Client: What chemical problem does this site pose? The target is a cyanobacterial coenzyme Q-binding COQ10 START domain protein, and the binder is an 88-residue minibinder.

Target sequence: MMVQSSSWRQPNNRPGAKAAPTHRPVEISTEQGQGRQRRILASVEIPRPVEQVWHVLTDYEHLADFIPNLARSRQLPHPHGGIRLEQLGTQCFLSIKFCARVVLDMRELFPQELRFSMVEGDFKEFWGAWRLHPLSQADGTGTRLDYELMVLPLATMPIPLIEQHLCRNLRQNLLAICDRTLVCFDPPS

Starting binder: MKITIKYEEVRDEDDEATIYDLFIKYETDDETIQLFIQLIEYDNGDYTLSFILIIEKGDDVYIYKLTYKKTKKGSKLKFEFKYEKKNQ

In silico complex, binder last:
Amino acid sequence: MMVQSSSWRQPNNRPGAKAAPTHRPVEISTEQGQGRQRRILASVEIPRPVEQVWHVLTDYEHLADFIPNLARSRQLPHPHGGIRLEQLGTQCFLSIKFCARVVLDMRELFPQELRFSMVEGDFKEFWGAWRLHPLSQADGTGTRLDYELMVLPLATMPIPLIEQHLCRNLRQNLLAICDRTLVCFDPPS
Amino acid sequence: MKITIKYEEVRDEDDEATIYDLFIKYETDDETIQLFIQLIEYDNGDYTLSFILIIEKGDDVYIYKLTYKKTKKGSKLKFEFKYEKKNQ
């Protein structure tokens, strides 16, 4: 049981919460690495303290309740006491694989950084981090949530189509994280 | 109207292969057509040739994939089709 910084509660009935009615920009860019390696960067601002966003991101067993492109997320035993997570995507694009599956080792640096690296899965390389930056705003607190992914696809995966698919999914996922944080927590006093 | 063409030739040491990727994207106001053609040549003489065609028209997405694989045992041709509705 983790110590909570505010009135956190588990939502009991709302997987895949709708996008907020106000327009919320998600910034996404891609960079070419060596050969077929790609770096994907994304950012969104969430009008909640970093600790609330952190609790949403680290609720590993319930990520699939609200992230639309995630069919399963569950914690596995780790041979050395770390955090190991199995995640299964909802659809395989282009029938190359039925569902993209990754087993990730997570490293938590509360509340600023959540690193992940693939132990096994449907990519040659898959690693990166979530980074949470507090924002000072005129009406309260906020978080800039940054996501960085380094990915090297399997040889048979078409990189421009995989980039488009990953970027689309990432936009949806960041919006879902924002919506979940807004639903799960009362505004700070 | 916009046409994008990208070609890339890359050595993949893990798979002991050379990968040739050709990507063509055609965009208009109401349609996007994307064609991906890939040859993977393995050092042992095997190869895979793949075609992926994606047509987006409004909210409708049509995905066609044709894969030809040649090995010492023979060859195999596989065709796949998938329809998706955007924004669901």

Consultant: The target mixes nonpolar residues, including F93, L94, P158 and L161, with positively charged R36, R38, K124 and R168. The binder's strands must cover greasy surface while accommodating charge. Every structure and outcome here is a model's prediction, with nothing measured in a laboratory.

Client: Each step modifies the best design so far and is compared with it. What about D15→F, F23→V and E80→I in the binder?

Consultant: D15 forms a salt bridge with target K124, F23 rests on target P160 and L161, and E80 grazes target S95. The variant is predicted to bind far worse, with no reliable placement. Losing a charge pair and an aromatic ring together may explain it.

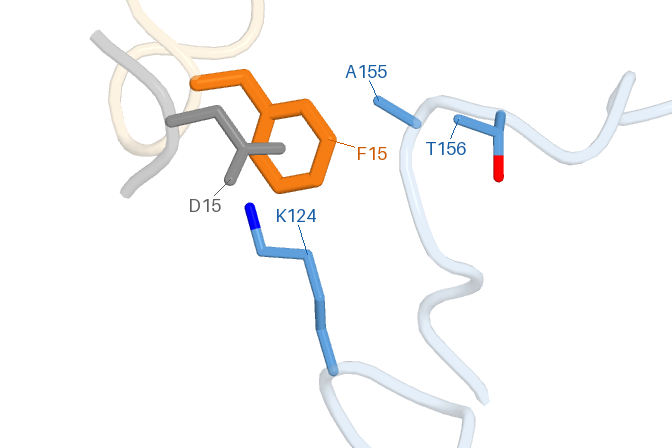
D15→F near target K124, A155 and T156, with the old side chain gray, the new orange and target residues blue. These views use one predicted model apiece and draw its polar contacts as dashes; the text goes by what most predictions agree on, which may be fewer bonds.

Client: And I19→L, F36→W and I40→L?

Consultant: I19 touches target R36 and A155, F36 touches P158, and I40 touches A155 and T156. This comes out far behind in the prediction, without a dependable pose. All stay hydrophobic, so shape may be the problem.

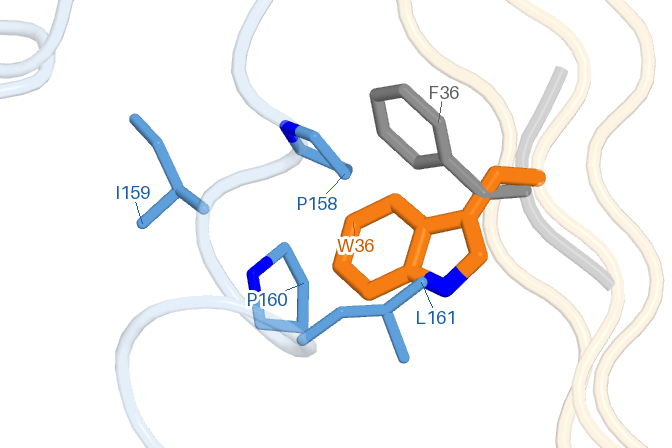
F36→W near target P158 to L161, overlaid on the earlier pose.

Client: Suppose F36→W comes with K65→F instead?

Consultant: F36 sits on target P158, while K65 brushes L94 and I96. The pair is predicted to bind worse. W36 keeps P158 and F65 meets target S95 and I96, but binder I52 leaves target L94. The larger rings may displace neighboring packing.

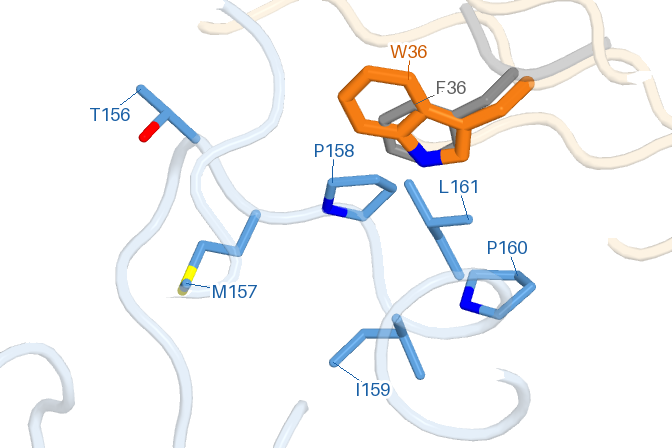
F36→W beside target T156 to L161.

Client: What about D12→E and I19→Y?

Consultant: D12 pairs with target K124, and I19 lies against R36 and A155. The prediction puts this behind. Y19 keeps those partners, but E12 moves to target G35 and R36, hydrogen bonding to the latter's backbone. Losing the salt bridge, plus binder I40's contact with T156, may outweigh that.

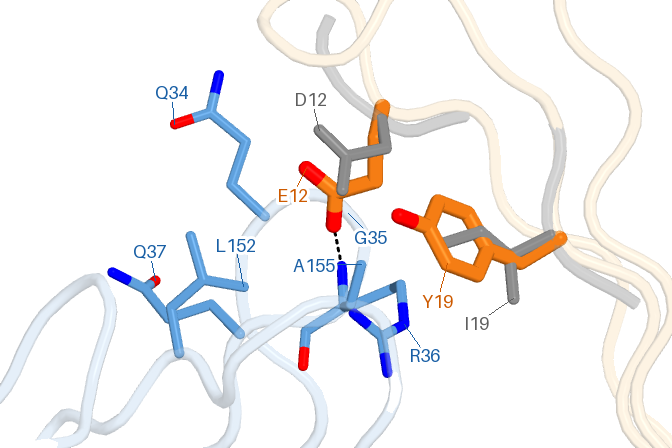
D12→E and I19→Y near target G35, R36 and A155, with the old binder overlaid on the new pose.

Client: F36→M and Q38→M?

Consultant: F36 covers target P158, and Q38 hydrogen bonds to the backbone of target A155. They come out about level in the prediction, so neither is kept. M36 reaches target P158 and L161, and M38 meets T156, perhaps offsetting the lost hydrogen bond.

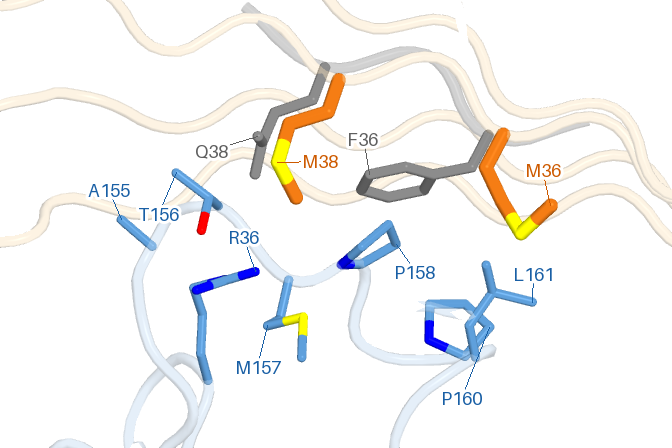
Q38→M and F36→M near target A155, T156, P158 and L161.

Client: How do I40→V, I52→F and E56→V fare?

Consultant: I40 contacts target A155 and T156, I52 contacts L94, and E56 skims R168. Predicted binding is worse. F52 spans target L94, P158 and L161, but V40 hardly reaches its partners and V56 has none. The shortened side chains may cost more than the ring adds.

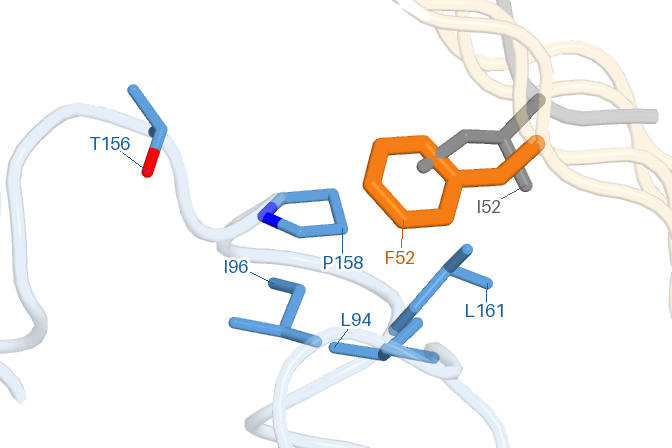
I52→F among target L94, P158 and L161.

Client: And Q34→N, E80→D and K82→M?

Consultant: Q34 touches target L161 and hydrogen bonds to Q164, while E80 and K82 graze S95 and Q91 respectively. This falls behind in the prediction. D80 and M82 both meet target I96, but N34 keeps only L161, probably being too short for the hydrogen bond.

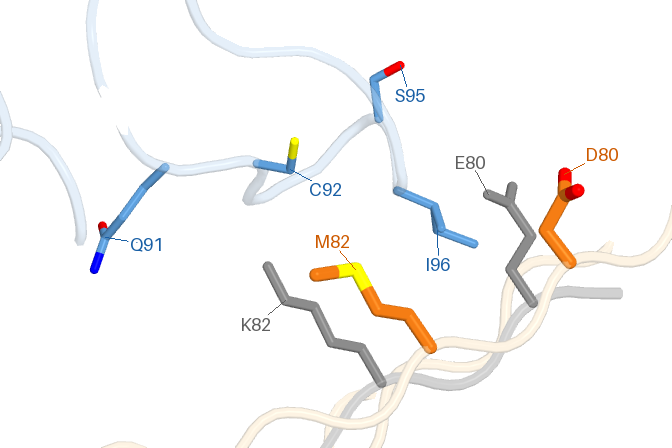
K82→M and E80→D near target Q91, S95 and I96.

Client: What happens with V10→A and K82→E?

Consultant: V10 lies on target G35 and R36, and K82 lightly touches Q91. The pair comes out ahead in the prediction and is carried forward. A10 keeps both partners, and E82 brushes target L94 and S95. Binder F36 gains target L161 and Q38 gains T156, although E8 loses its hydrogen bond to Q32 and I54 loosens from L161. A smaller residue may let the sheet settle differently, or the added negative charge may suit this basic site.

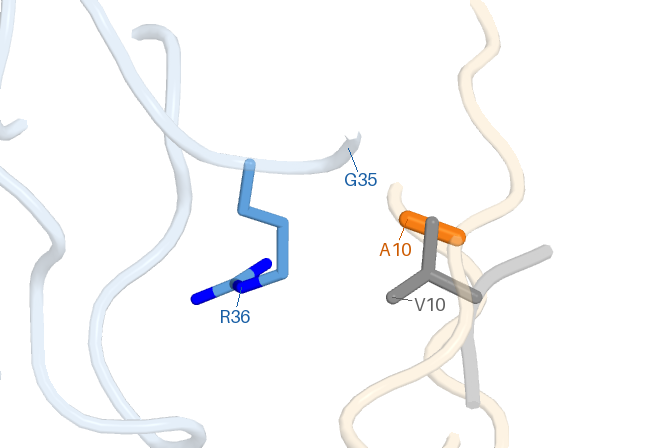
V10→A against target G35 and R36.

Client: From there, D14→A and I54→Y?

Consultant: D14 just reaches target K124, and I54 just reaches L161. The result is predicted to bind worse. Y54 now presses on L161, but binder F36 loses that residue, A10 loses target G35 and Q38 loses T156. The tyrosine may prop the surfaces apart.

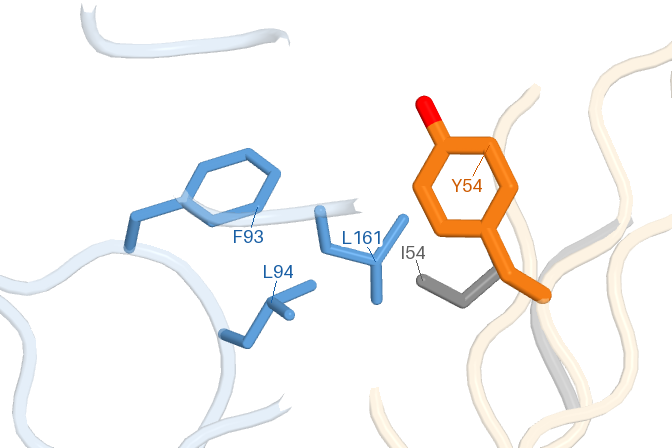
I54→Y near target F93, L94 and L161, with the old binder overlaid on the new pose.

Client: D15→W and D21→F?

Consultant: These aspartates form salt bridges with target K124 and R36 respectively. The variant lands far behind in the prediction, with no trustworthy pose. Aromatic rings probably cannot make up for the lost charge pairing.

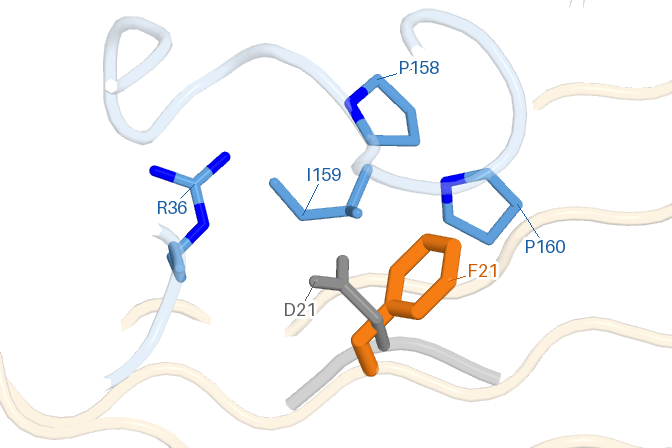
D21→F near target R36, P158, I159 and P160.

Client: What about Q34→W and I63→V?

Consultant: Q34 hydrogen bonds to target Q164, and I63 skims S95. This is predicted to bind worse. V63 gains target F93, but W34 only grazes R168 and binder I52 slips off P158. As with asparagine, the missing Q164 bond is a plausible cause.

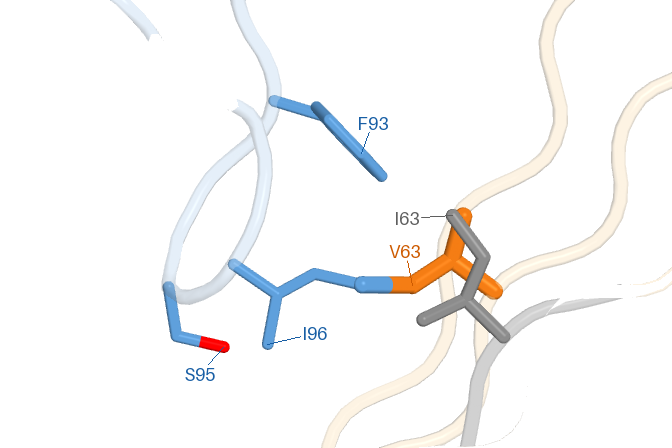
I63→V near target F93, S95 and I96.

Client: And D12→S with I52→K?

Consultant: D12 pairs with target K124, and I52 rests on P158. Predicted binding is far worse, and the pose becomes uncertain. Serine gives up a salt bridge while lysine brings charge into a greasy patch, and either could be responsible.

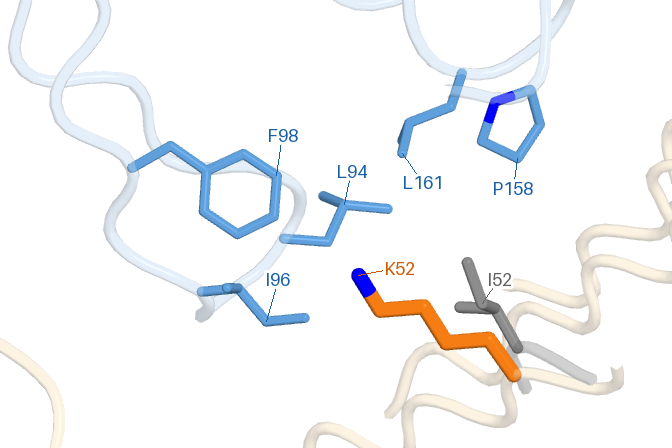
I52→K near target L94, I96, P158 and L161.

Client: E8→R and E80→R?

Consultant: E8 forms a salt bridge with target R38, and E80 now hydrogen bonds to S95. The prediction places this far behind. R8 sits close to target R38, and R80 has no stable partner. Attraction has probably turned into repulsion.

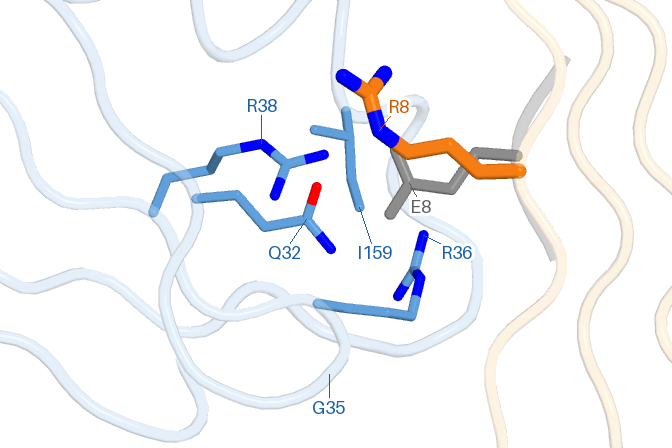
E8→R near target R36, R38 and I159.

Client: How about A10→S and D15→Q?

Consultant: A10 touches target G35 and R36, and D15 pairs with K124. They come out behind in the prediction. S10 keeps only R36, and Q15 grazes target A155. Binder D14 takes over the salt bridge, which may soften the loss of D15's charge.

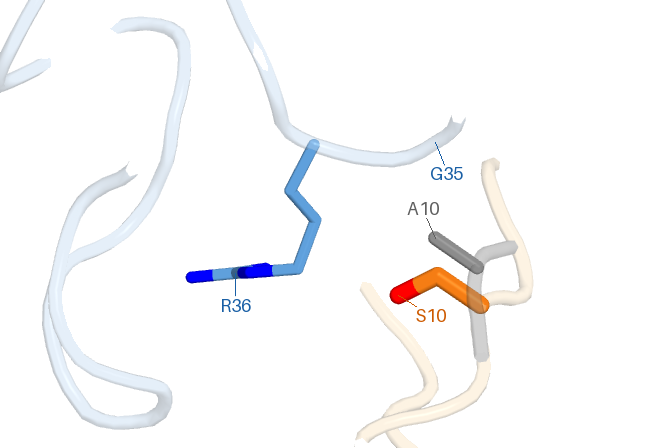
A10→S beside target G35 and R36.

Client: E8→L, F36→R and E82→M?

Consultant: E8 pairs with target R38, F36 now covers P158, P160 and L161, and E82 brushes L94 and S95. This is predicted to bind far worse, with no credible placement. Removing acids and putting arginine against nonpolar surface could both contribute.

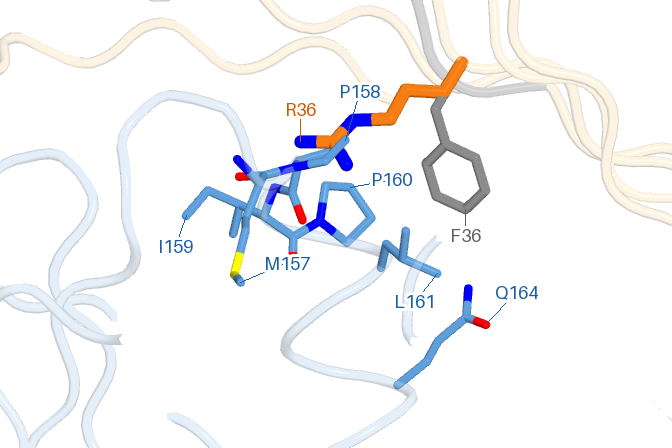
F36→R near target P158, P160 and L161, overlaid on the earlier pose.

Client: What of Q38→N and F81→Y?

Consultant: Q38 hydrogen bonds to target A155's backbone and touches T156, while F81 skims S95. The variant is predicted to bind better and is kept. N38 retains the hydrogen bond but leaves T156, and Y81 makes no lasting contact. A shorter amide may hold the bond with less flexibility, though the contacts do not settle it.

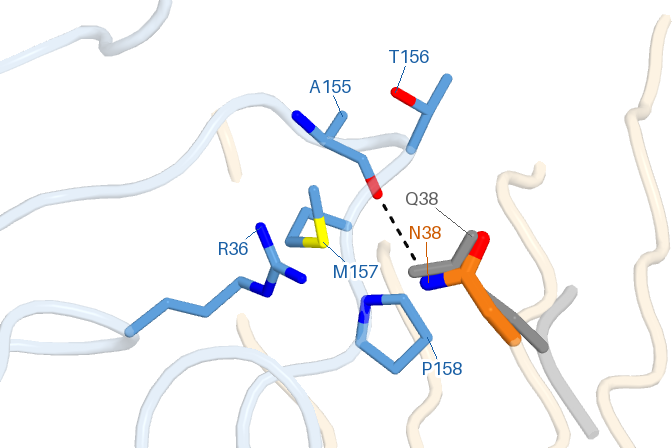
Q38→N near target A155, T156 and P158.

Client: And E9→K, F23→E and T48→K?

Consultant: F23 rests on target P160, while E9 and T48 have no regular partner. This comes out ahead in the prediction and is kept. E23 still touches P160, K48 grazes target T156, and K9 stays uninvolved. Elsewhere, binder E56 forms a salt bridge with target R168, I63 meets F93, and E82 hydrogen bonds to L94's backbone. The benefit may be an indirect repositioning, with no single substitution isolated.

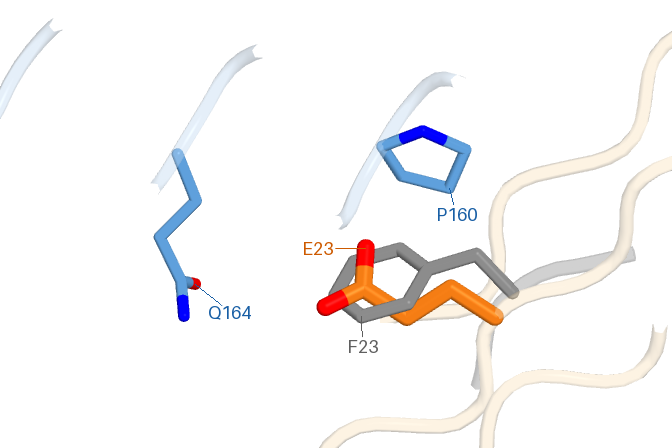
F23→E near target P160 and Q164.

Client: Which design is best overall?

Consultant: That last one, carrying E9→K, V10→A, F23→E, Q38→N, T48→K, F81→Y and K82→E. It is predicted to bind far better than the start, with a confidently modelled interface, although binder K25 sits near the like charge of target R168.

Final binder: MKITIKYEKARDEDDEATIYDLEIKYETDDETIQLFINLIEYDNGDYKLSFILIIEKGDDVYIYKLTYKKTKKGSKLKFEYEYEKKNQ

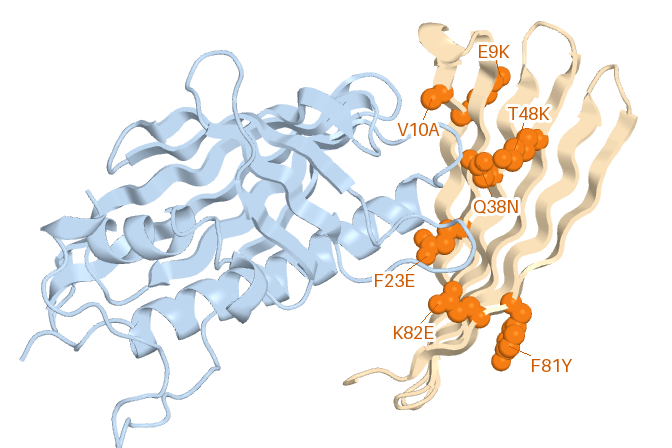
The final complex, with the target pale blue, the binder pale orange and substituted side chains as orange spheres.

Client: So what does this target want?

Consultant: The predictions favor acids facing its positive charges: binder E8 with target R38, D12 and D15 with K124, D21 with R36, and E56 with R168. They favor hydrophobic packing from binder I19, F36, I40 and I52 along target A155 to L161, and from I63 on F93 and L94. Small A10 fits target G35 and R36. Hydrogen bonds from binder Q34, N38, E80 and E82 reach target Q164, the A155 backbone, S95 and the L94 backbone respectively.

They disfavor removing or reversing the salt-bridging acids, putting positive charge at binder positions 36 or 52, and adding bulk just to gain contact. Since the substitutions come in groups, these patterns are firmer than any verdict on one residue.